Scientist: The target is a DUF2203 domain-containing protein from Gemmatimonadota.

Target sequence: MKIFTLGEANGALPLVRRIVADVRDEYDAWRQVMARYEIIAAGTRAYLGEDPHEVALRQELAERATRLDGLLEEIRAIGCELKDFELGLVDFYALLDDRLVFLCWRLGEPRIEYWHEVDAGVAGRQPVNQTQFPGILP

Starting minibinder: MSESGKELAEFFEKADELAEEYDREDEEGGDDVDEVEEKLEELEEEAEEKAEKGNLIFILLVDYLYVIIEVRRRRRRRRRR

Predicted complex (target, then binder):
């Protein structure tokens, strides 16, 4: 588990943002393949034997799942936690007055500007201020 | 492949096996189709629990199982008409 200062978390954002955007895009692509799979599976399975289109879509789903797993490993290696594929919510462990909290960022936000208690989630977000999270420039 | 990715792959294989078993039982008019559906639902619940506990990649399996189950339920409902 990596504990971030506010400066460290903001310094990681250029890389985190890129990976999280890729996660969202890959998950969107996954869902598009899933939608096609649903249509094909509804039309053929019970009495036609195994449909080559269905087999191909299952193969594509497996390949995309492998790519998505790789992206999640990249995020884990940085030490932050992705909490939602679509919204691109990312939490960074940090200390506030010697207690563990999350610095919280969402895809589309320019910098890390919020924190929340580890059990509160995004609904409990509060703005950061420099006296709470001292470090190198924000 | 991560450990979570390997585990996910095993779950996909199990889901596919159950789906094939469902289809064989359903095609043959077998008595076990509801039992296979229950196994698919149990696998879906297991995937949901893993995702809730932070193993987010299991959302893909939840999505997949939902479709597998829903397609087969629709197919059975149409036959009842």
């Amino acid at each position: 588990m990596k504990i971030f200062t506010l400066g460290e978390a903001n310094g990681a954002l250029p890389l985190v943002r890129r990976i999280v955007a890729d996660v969202r895009d890959e998950y969107d692509a996954w869902r598009q393949v899933m939608a096609r799979y649903e249509i094909i599976a509804a039309g053929t399975r019970a009495y036609l034997g195994e449909d080559p289109h269905e087999v191909a879509l299952r193969q594509e789903l497996a390949e995309r799942a492998t790519r998505l797993d790789g992206l999640l490993e990249e995020i884990r290696a940085i030490g932050c936690e992705l909490k939602d594929f679509e919204l691109g919510l990312v939490d960074f462990y940090a200390l506030l007055d010697d207690r563990l909290v999350f610095l919280c960022w969402r895809l589309g936000e320019p910098r890390i500007e919020y924190w929340h208690e580890v059990d509160a989630g995004v609904a409990g977000r509060q703005p950061v201020n420099q006296t709470q999270f001292p470090g190198i420039l924000p | 492949m991560s450990e979570s990715g390997k585990e996910l792959a095993e779950f996909f294989e199990k889901a596919d096996e159950l789906a094939e078993e469902y289809d064989r039982e359903d095609e043959e008019g077998g008595d076990d189709v509801d039992e296979v559906e229950e196994k698919l639902e149990e696998l879906e619940e297991e995937a949901e629990e893993k995702a809730e506990k932070g193993n987010l990649i299991f959302i893909l399996l939840v999505d997949y199982l939902y479709v597998i189950i829903e397609v087969r339920r629709r197919r059975r409902r149409r036959r009842r008409r």

All structures and binding effects here are computed, not measured.

The first design gives the binder aspartate in place of both Ser2 and Tyr64, and phenylalanine in place of Arg75. What happens?

Colleague: Computed binding goes down sharply, and no reliable placement emerges. In the starting design, our template, Ser2 hydrogen-bonds to the target's Asp69, Tyr64 lies against its Met34, Tyr37 and Leu61, and Arg75 bonds to its Ala41 backbone. Aspartate plausibly suits neither an acidic neighbor nor a greasy patch, but the causes can't be separated.

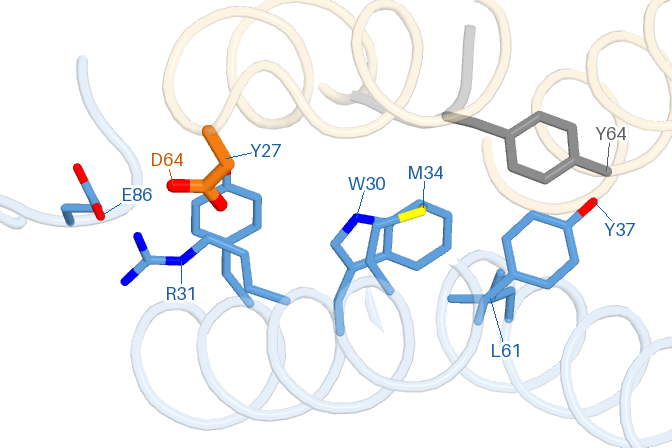
Aspartate in place of Tyr64, overlaid on the earlier pose near the target's Met34, Tyr37 and Leu61, with the old side chain gray, the new orange and target residues blue. The close-ups each come from a single predicted structure, whose polar contacts are dashed; the text goes by what most predictions agree on, which may be fewer bonds.

Scientist: What about lysine in place of Leu8, glutamate in place of Asp23 and tyrosine in place of Arg75?

Colleague: That is predicted to impair binding. In the binder's first helix, Lys8 forms salt bridges with the target's Asp69 and Glu73, while Glu23 pairs with its Arg58 but nears its Glu54. Tyr75 trades the target's Ala41 backbone for that of Ala46. The binder's Ser2 loses its hydrogen bonds, which may offset the new pairings.

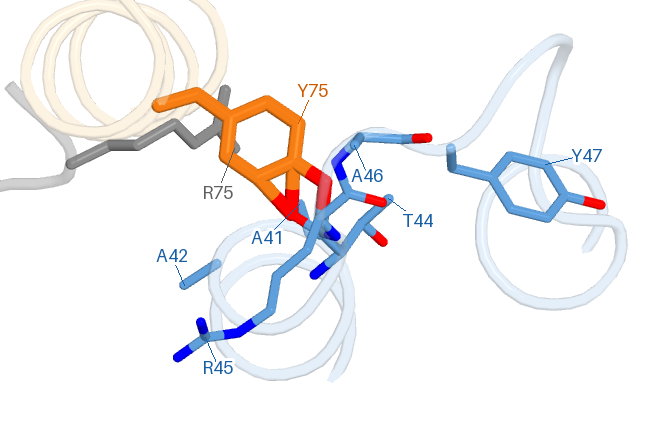
Tyrosine in place of Arg75, beside the target's Ala41, Arg45 and Ala46.

Scientist: And phenylalanine in place of Leu60, with isoleucine in place of Val71, both in the third helix?

Colleague: Computed binding goes down a long way. Leu60 sits among the target's Tyr27, Trp30, Ala65 and Leu68. The ring keeps those neighbors and adds Phe85, while Ile71 still meets the target's Ala41. The contacts don't explain the drop.

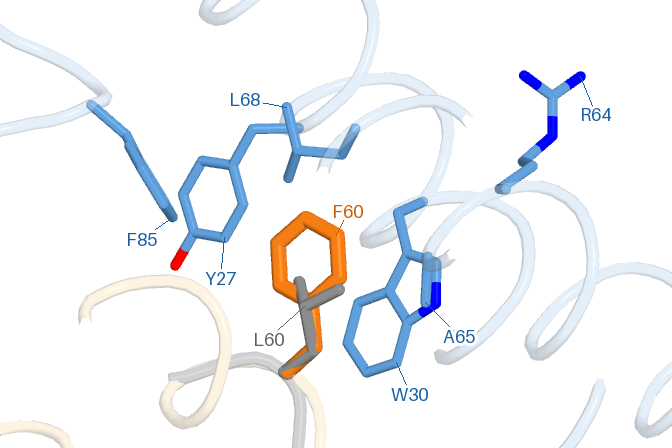
Phenylalanine in place of Leu60, among the target's Tyr27, Trp30, Leu68 and Phe85.

Scientist: Next, proline in place of Ser2, tyrosine in place of Asp23 and arginine in place of Ile57?

Colleague: These are predicted to impair binding severely. Pro2 gives up serine's hydrogen bonds, though Tyr23 gains one to the target's Glu54. Arg57 pairs with the target's Asp69 but abandons its Leu68 and Leu72, so a salt bridge may be poor payment for hydrophobic contact.

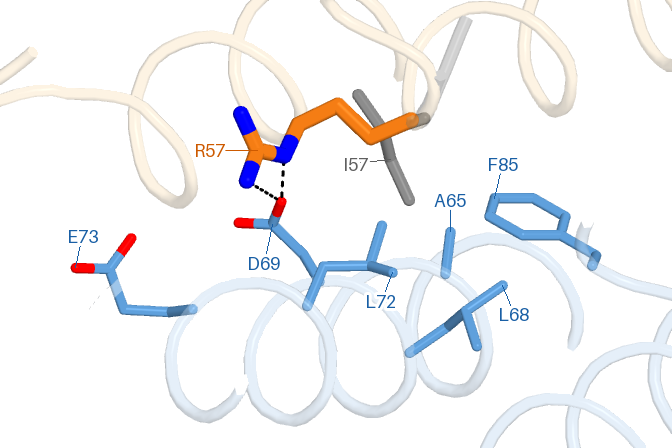
Arginine in place of Ile57, near the target's Leu68, Asp69 and Leu72.

Scientist: How about tyrosine in place of Leu60 and phenylalanine in place of Tyr64?

Colleague: Computed binding goes down steeply. Tyr60 reaches the target's Phe85, as phenylalanine does, and Phe64 leaves the target's Tyr37 for Trp30 and Arg58. A ring at 60 might fit awkwardly, though either substitution could be responsible.

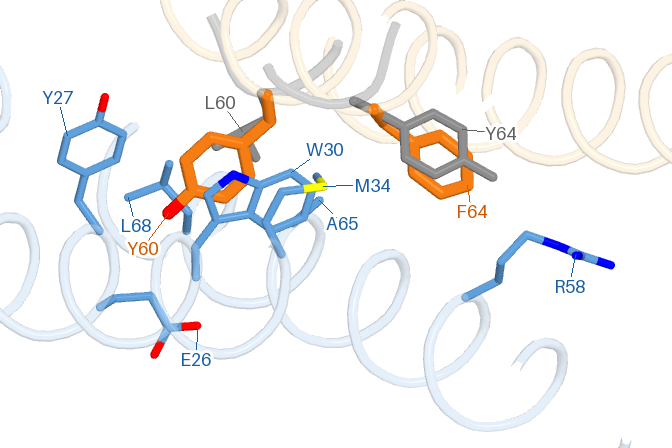
Tyrosine in place of Leu60 and phenylalanine in place of Tyr64, near the target's Tyr27, Trp30 and Met34.

Scientist: Aspartate in place of Met1, glutamine in place of Leu8 and valine in place of Arg78?

Colleague: Computed binding stays about level. All three original residues only graze the target. Asp1 and Val78 make no lasting contact, and Gln8 hydrogen-bonds to the target's Thr66. The binder's Ser2 and Asp63 lose their hydrogen bonds, suggesting these are replaceable.

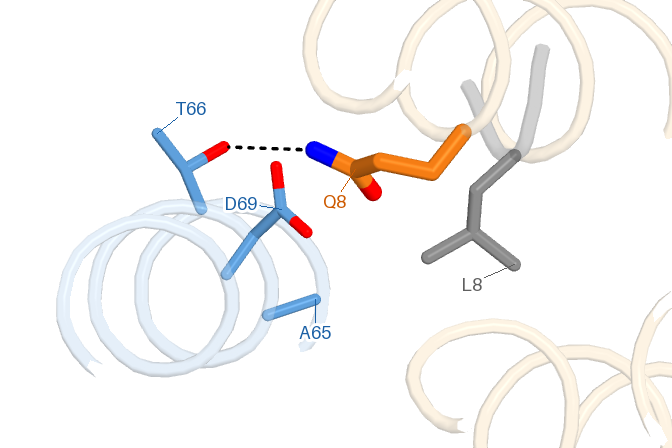
Glutamine in place of Leu8, by the target's Ala65, Thr66 and Asp69.

Scientist: What follows from tyrosine in place of Ile57 and methionine in place of Arg75?

Colleague: The pair is predicted to impair binding greatly. Tyr57 keeps the target's Leu72 but loses Leu68 and Asp69, perhaps because a flat ring fits less snugly. Met75 rests against the target's Arg45 and Ala46, without arginine's hydrogen bond.

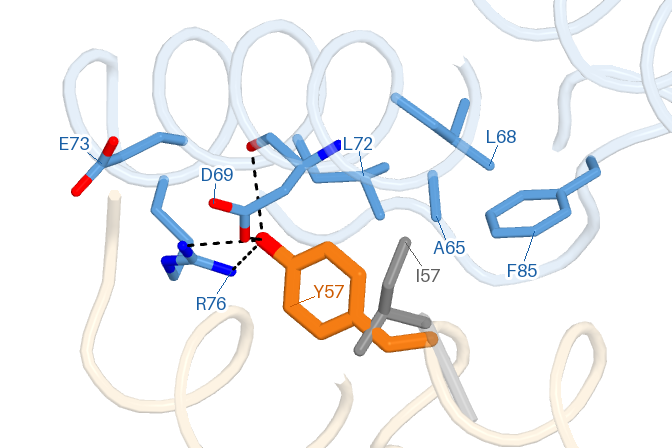
Tyrosine in place of Ile57, near the target's Leu68, Asp69 and Leu72.

Scientist: Suppose phenylalanine in place of Leu60 comes with methionine in place of Val71?

Colleague: Computed binding goes down heavily, and the binder shifts. Phe60 again adds the target's Phe85, and Met71 stretches beyond Ala41 to its Tyr37 and Glu54. But the binder's Leu56 leaves the target's Leu82, and its Ile59 leaves the target's Tyr27. Extra bulk may be displacing the helix.

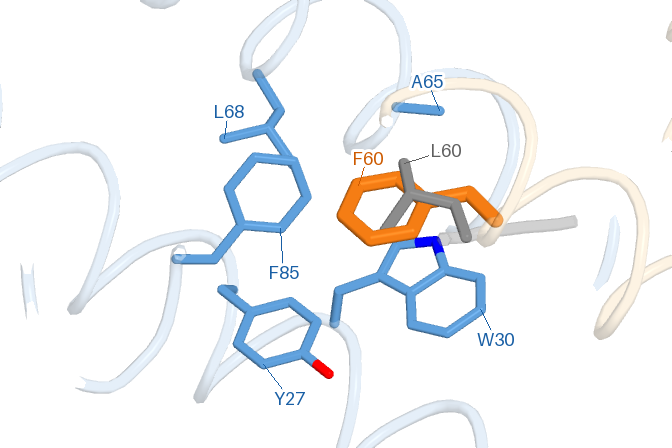
Phenylalanine in place of Leu60, with the target's Tyr27, Trp30, Ala65 and Phe85.

Scientist: And tyrosine in place of Ile59, with asparagine in place of Leu60?

Colleague: There is little change in computed binding. Tyr59 loses the target's Tyr27, while Asn60 keeps Tyr27 and Trp30 but drops Ala65 and Leu68. The binder's Ser4 and Gly5 take over bonding to the target's Asp69. Position 60 seems to tolerate a small polar residue better than a ring.

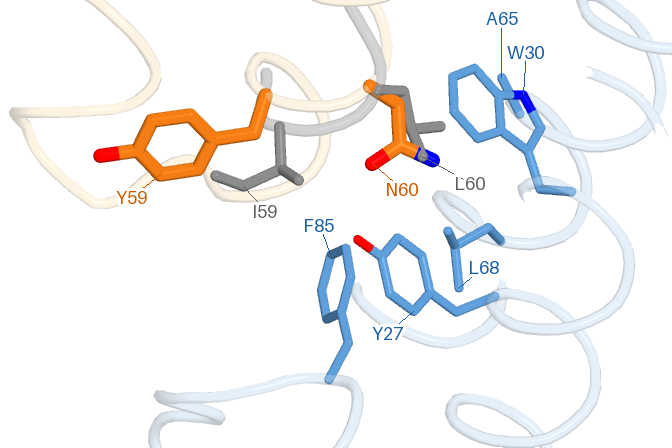
Asparagine in place of Leu60 and tyrosine in place of Ile59, near the target's Tyr27 and Trp30.

Scientist: Asparagine in place of Leu8, arginine in place of Leu56 and lysine in place of Leu60?

Colleague: Computed binding goes down drastically, leaving no trustworthy pose. Leu8 is peripheral, but Leu56 normally covers the target's Leu82 and Phe85, and Leu60 occupies the neighboring hydrophobic site. Burying positive charges there is probably costly.

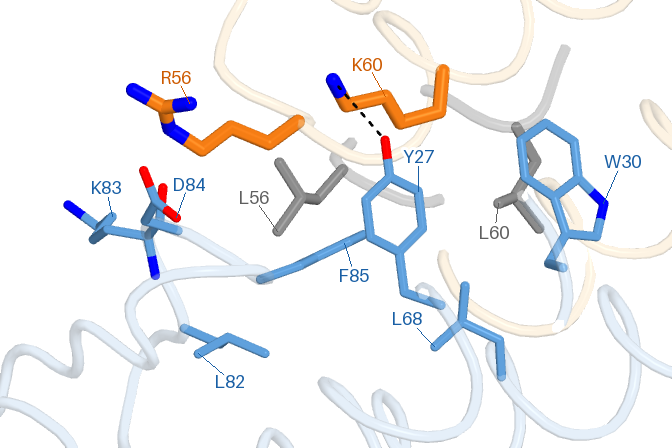
Lysine in place of Leu60 and arginine in place of Leu56, near the target's Trp30, Leu82 and Phe85.

Scientist: What about glutamine in place of Glu20 and isoleucine in place of Val71?

Colleague: This design is predicted to improve binding and becomes the template. Gln20 removes a negative charge near the target's Glu50. Ile71 extends valine's contact with the target's Ala41 to Glu38 and Ala42. Less repulsion or fuller packing could each help. Ile71's presence here also points to Phe60 as the trouble in their earlier pairing.

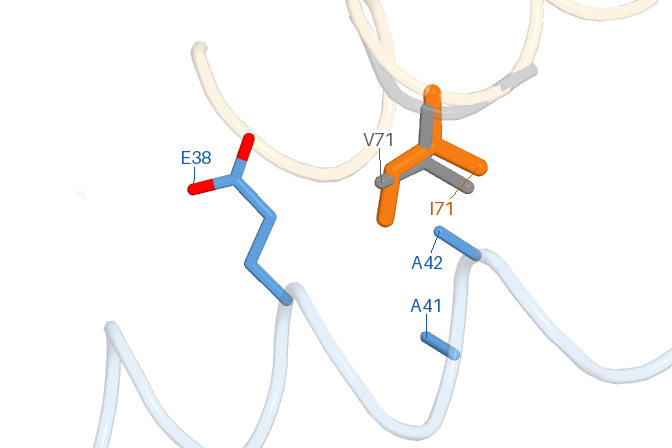
Isoleucine in place of Val71, against the target's Glu38, Ala41 and Ala42.

Scientist: On that template, glutamate in place of both Gln20 and Asp63?

Colleague: Computed binding is essentially unchanged, so the template stands. Glu20 again sits near the target's Glu50. Glu63 keeps the hydrogen bond to the target's Tyr27 and adds packing with that ring and Trp30. Either the repulsion matters little or Glu63 compensates.

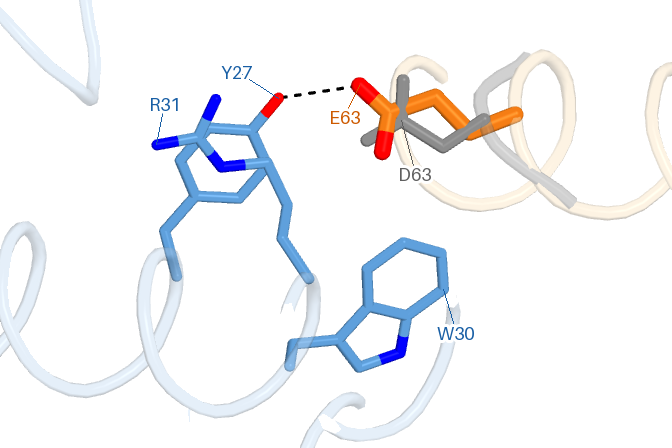
Glutamate in place of Asp63, beside the target's Tyr27 and Trp30.

Scientist: Lysine in place of Asn55, valine in place of Ile57 and arginine in place of Glu70?

Colleague: Together they are predicted to impair binding. Loop position 55 stays clear of the target, and Arg70 gains a salt bridge to the target's Glu38. The shorter Val57 loses the target's Leu68, a possible but unproven cause.

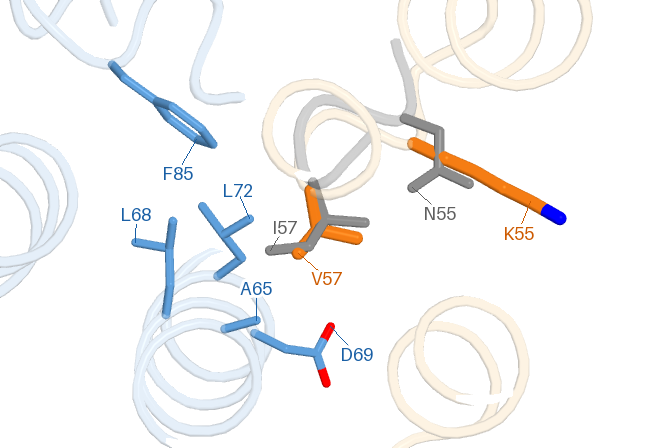
Valine in place of Ile57 and lysine in place of Asn55, with the target's Leu68, Asp69 and Leu72.

Scientist: Then asparagine in place of Gln20, phenylalanine in place of Leu60 and histidine in place of Tyr64?

Colleague: Computed binding goes down sharply, with no dependable binding arrangement. Gln20 has no regular partner to lose, so suspicion falls on the ring at 60 and the more polar histidine facing the target's Met34 and Leu61.

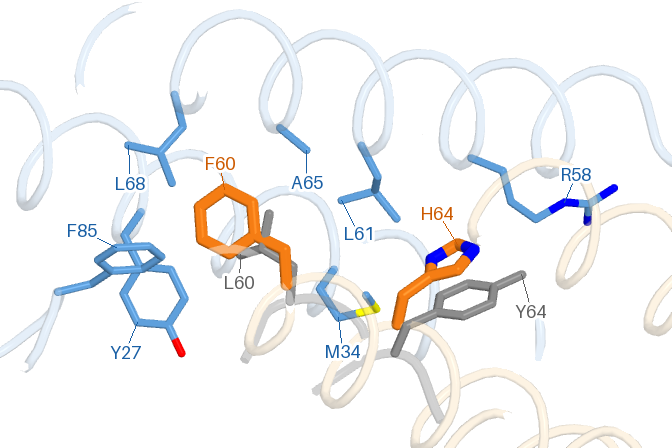
Phenylalanine in place of Leu60 and histidine in place of Tyr64, near the target's Tyr27, Met34 and Leu61.

Scientist: Asparagine in place of Met1, valine in place of Asp23 and phenylalanine in place of Leu60?

Colleague: These are predicted to impair binding by a wide margin. Asn1 gains a hydrogen bond to the target's Glu73, and Val23 meets its Gly49 and Glu50. Phe60 swaps the target's Ala65 for Phe85. Every design so far with a ring at 60 fares much worse, whatever accompanies it.

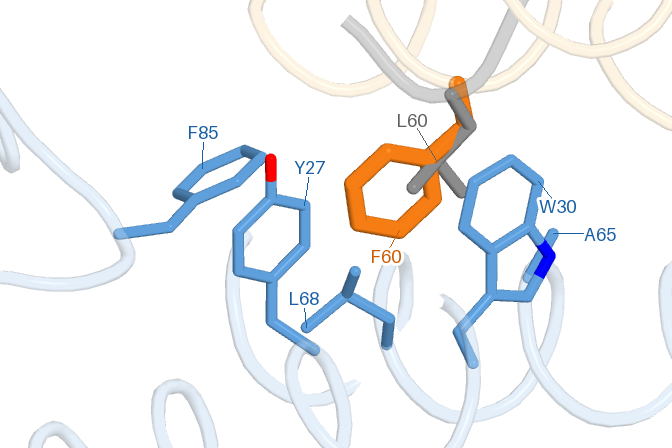
Phenylalanine in place of Leu60, near the target's Trp30, Ala65 and Phe85.

Scientist: How do phenylalanine in place of Asp16 and glutamine in place of Leu56 fare?

Colleague: Computed binding goes down markedly. Phe16 touches the target's Glu50 and Arg58 but forfeits the salt bridge to Arg58. Leu56 lies along the target from Leu82 to Phe85, whereas Gln56 keeps only Phe85 and bonds to the Leu82 backbone. Both losses could matter.

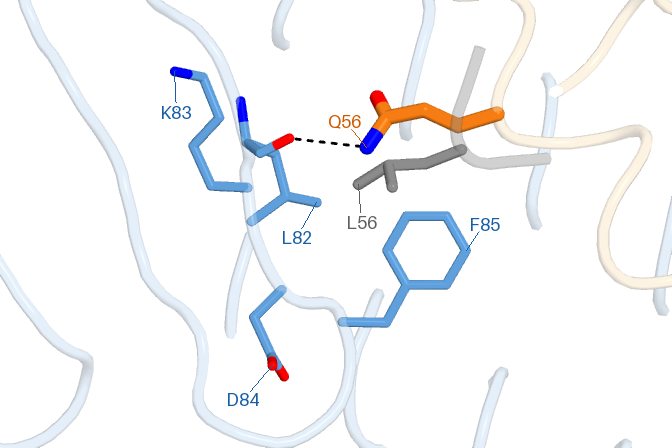
Glutamine in place of Leu56, along the target's Leu82, Lys83, Asp84 and Phe85.

Scientist: And arginine in place of Asp23, asparagine in place of Glu27 and leucine in place of Ile59?

Colleague: The combination is predicted to impair binding. Arg23 gains a salt bridge to the target's Glu54 and a hydrogen bond to its Gly49 backbone, while binder position 27 remains marginal. Leu59 loses the target's Tyr27 and Phe85, but Tyr59 also loses contact without net harm, so the cause is unclear.

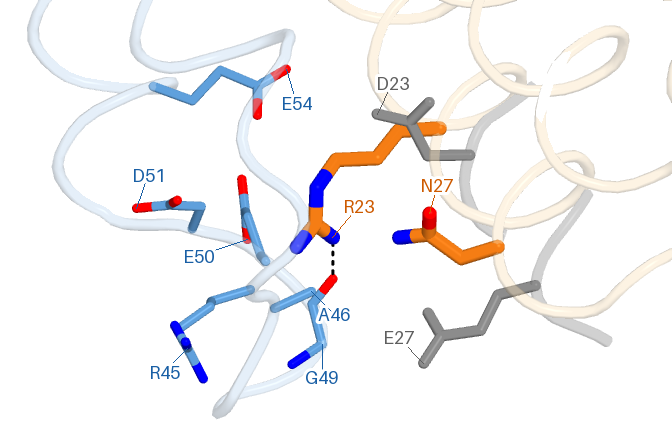
Arginine in place of Asp23 and asparagine in place of Glu27, with the old binder overlaid on the new pose near the target's Gly49, Glu50 and Glu54.

Scientist: What about valine in place of both Ile57 and Tyr64, with methionine in place of Asp63?

Colleague: Computed binding goes up, making this the new template. The binder shifts, and this time Val57 retains the target's Leu68, Asp69 and Leu72. Met63 exchanges a hydrogen bond to the target's Tyr27 for contact with Trp30. Val64 keeps the target's Met34 and Leu61, trading Tyr37 for Trp30. Aliphatic side chains may seat better around that tryptophan, though no single substitution can take the credit.

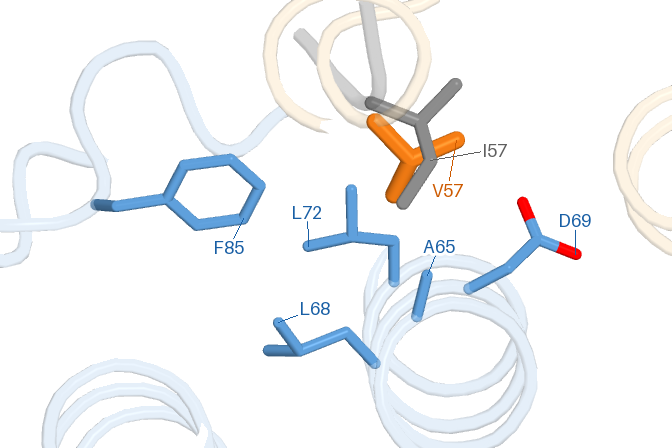
Valine in place of Ile57, against the target's Leu68, Asp69 and Leu72.

Scientist: Lysine in place of Glu13, and alanine in place of both Glu27 and Val67?

Colleague: Computed binding holds roughly steady, and the template stays. Position 13 has no partner either way, and Ala27 gains contact with the target's Leu48. Ala67 keeps the target's Tyr37 but loses Met34 and Glu38, a loss that is apparently minor or offset.

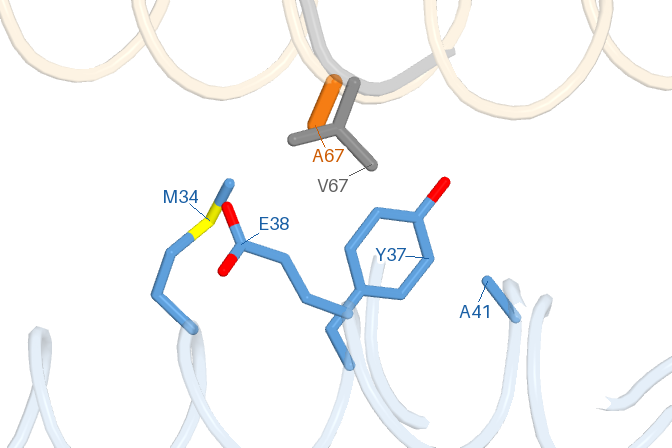
Alanine in place of Val67, near the target's Met34, Tyr37 and Glu38.

Scientist: Which design is best overall?

Colleague: The current template, carrying Gln20, Val57, Met63, Val64 and Ile71. Its modelled interface is confident, and its computed binding is above that of the start.

Final sequence: MSESGKELAEFFEKADELAQEYDREDEEGGDDVDEVEEKLEELEEEAEEKAEKGNLVFILLVMVLYVIIEIRRRRRRRRRR

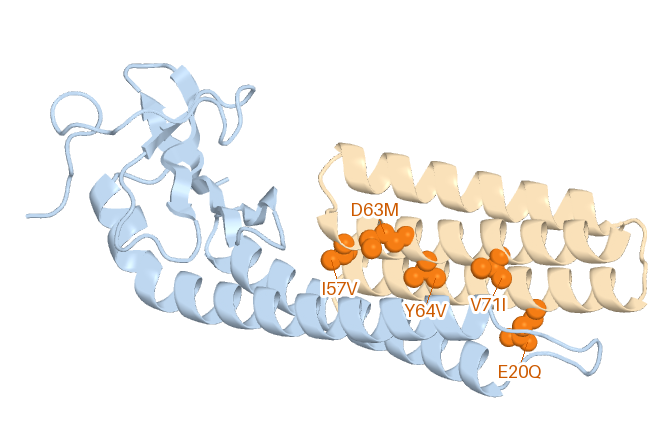
The final complex, with the target pale blue, the binder pale orange and side chains differing from the start as orange spheres.

Scientist: So what does this target want from a binder?

Colleague: The predictions favor a mostly aliphatic face on the binder's third helix. That means leucine at 56 against the target's Leu82 and Phe85, valine or isoleucine at 57 against its Leu68 and Leu72, and leucine at 60 by its Tyr27 and Trp30, although asparagine is tolerated there. Met63 and Val64 together suit the surface around the target's Trp30, and Ile71 suits its Ala41 and Ala42.

Around that face, the best design keeps Asp16 paired with the target's Arg58, Arg75 bonded to its Ala41 backbone, and the binder's N-terminal residues bonded to its Asp69.

The predictions argue most consistently against rings at 60. Less certainly, they disfavor polar residues at 56, bulky ones at 57, and charges at 60 or 64. Extra salt bridges at the rim bring no predicted gain in the combinations tried.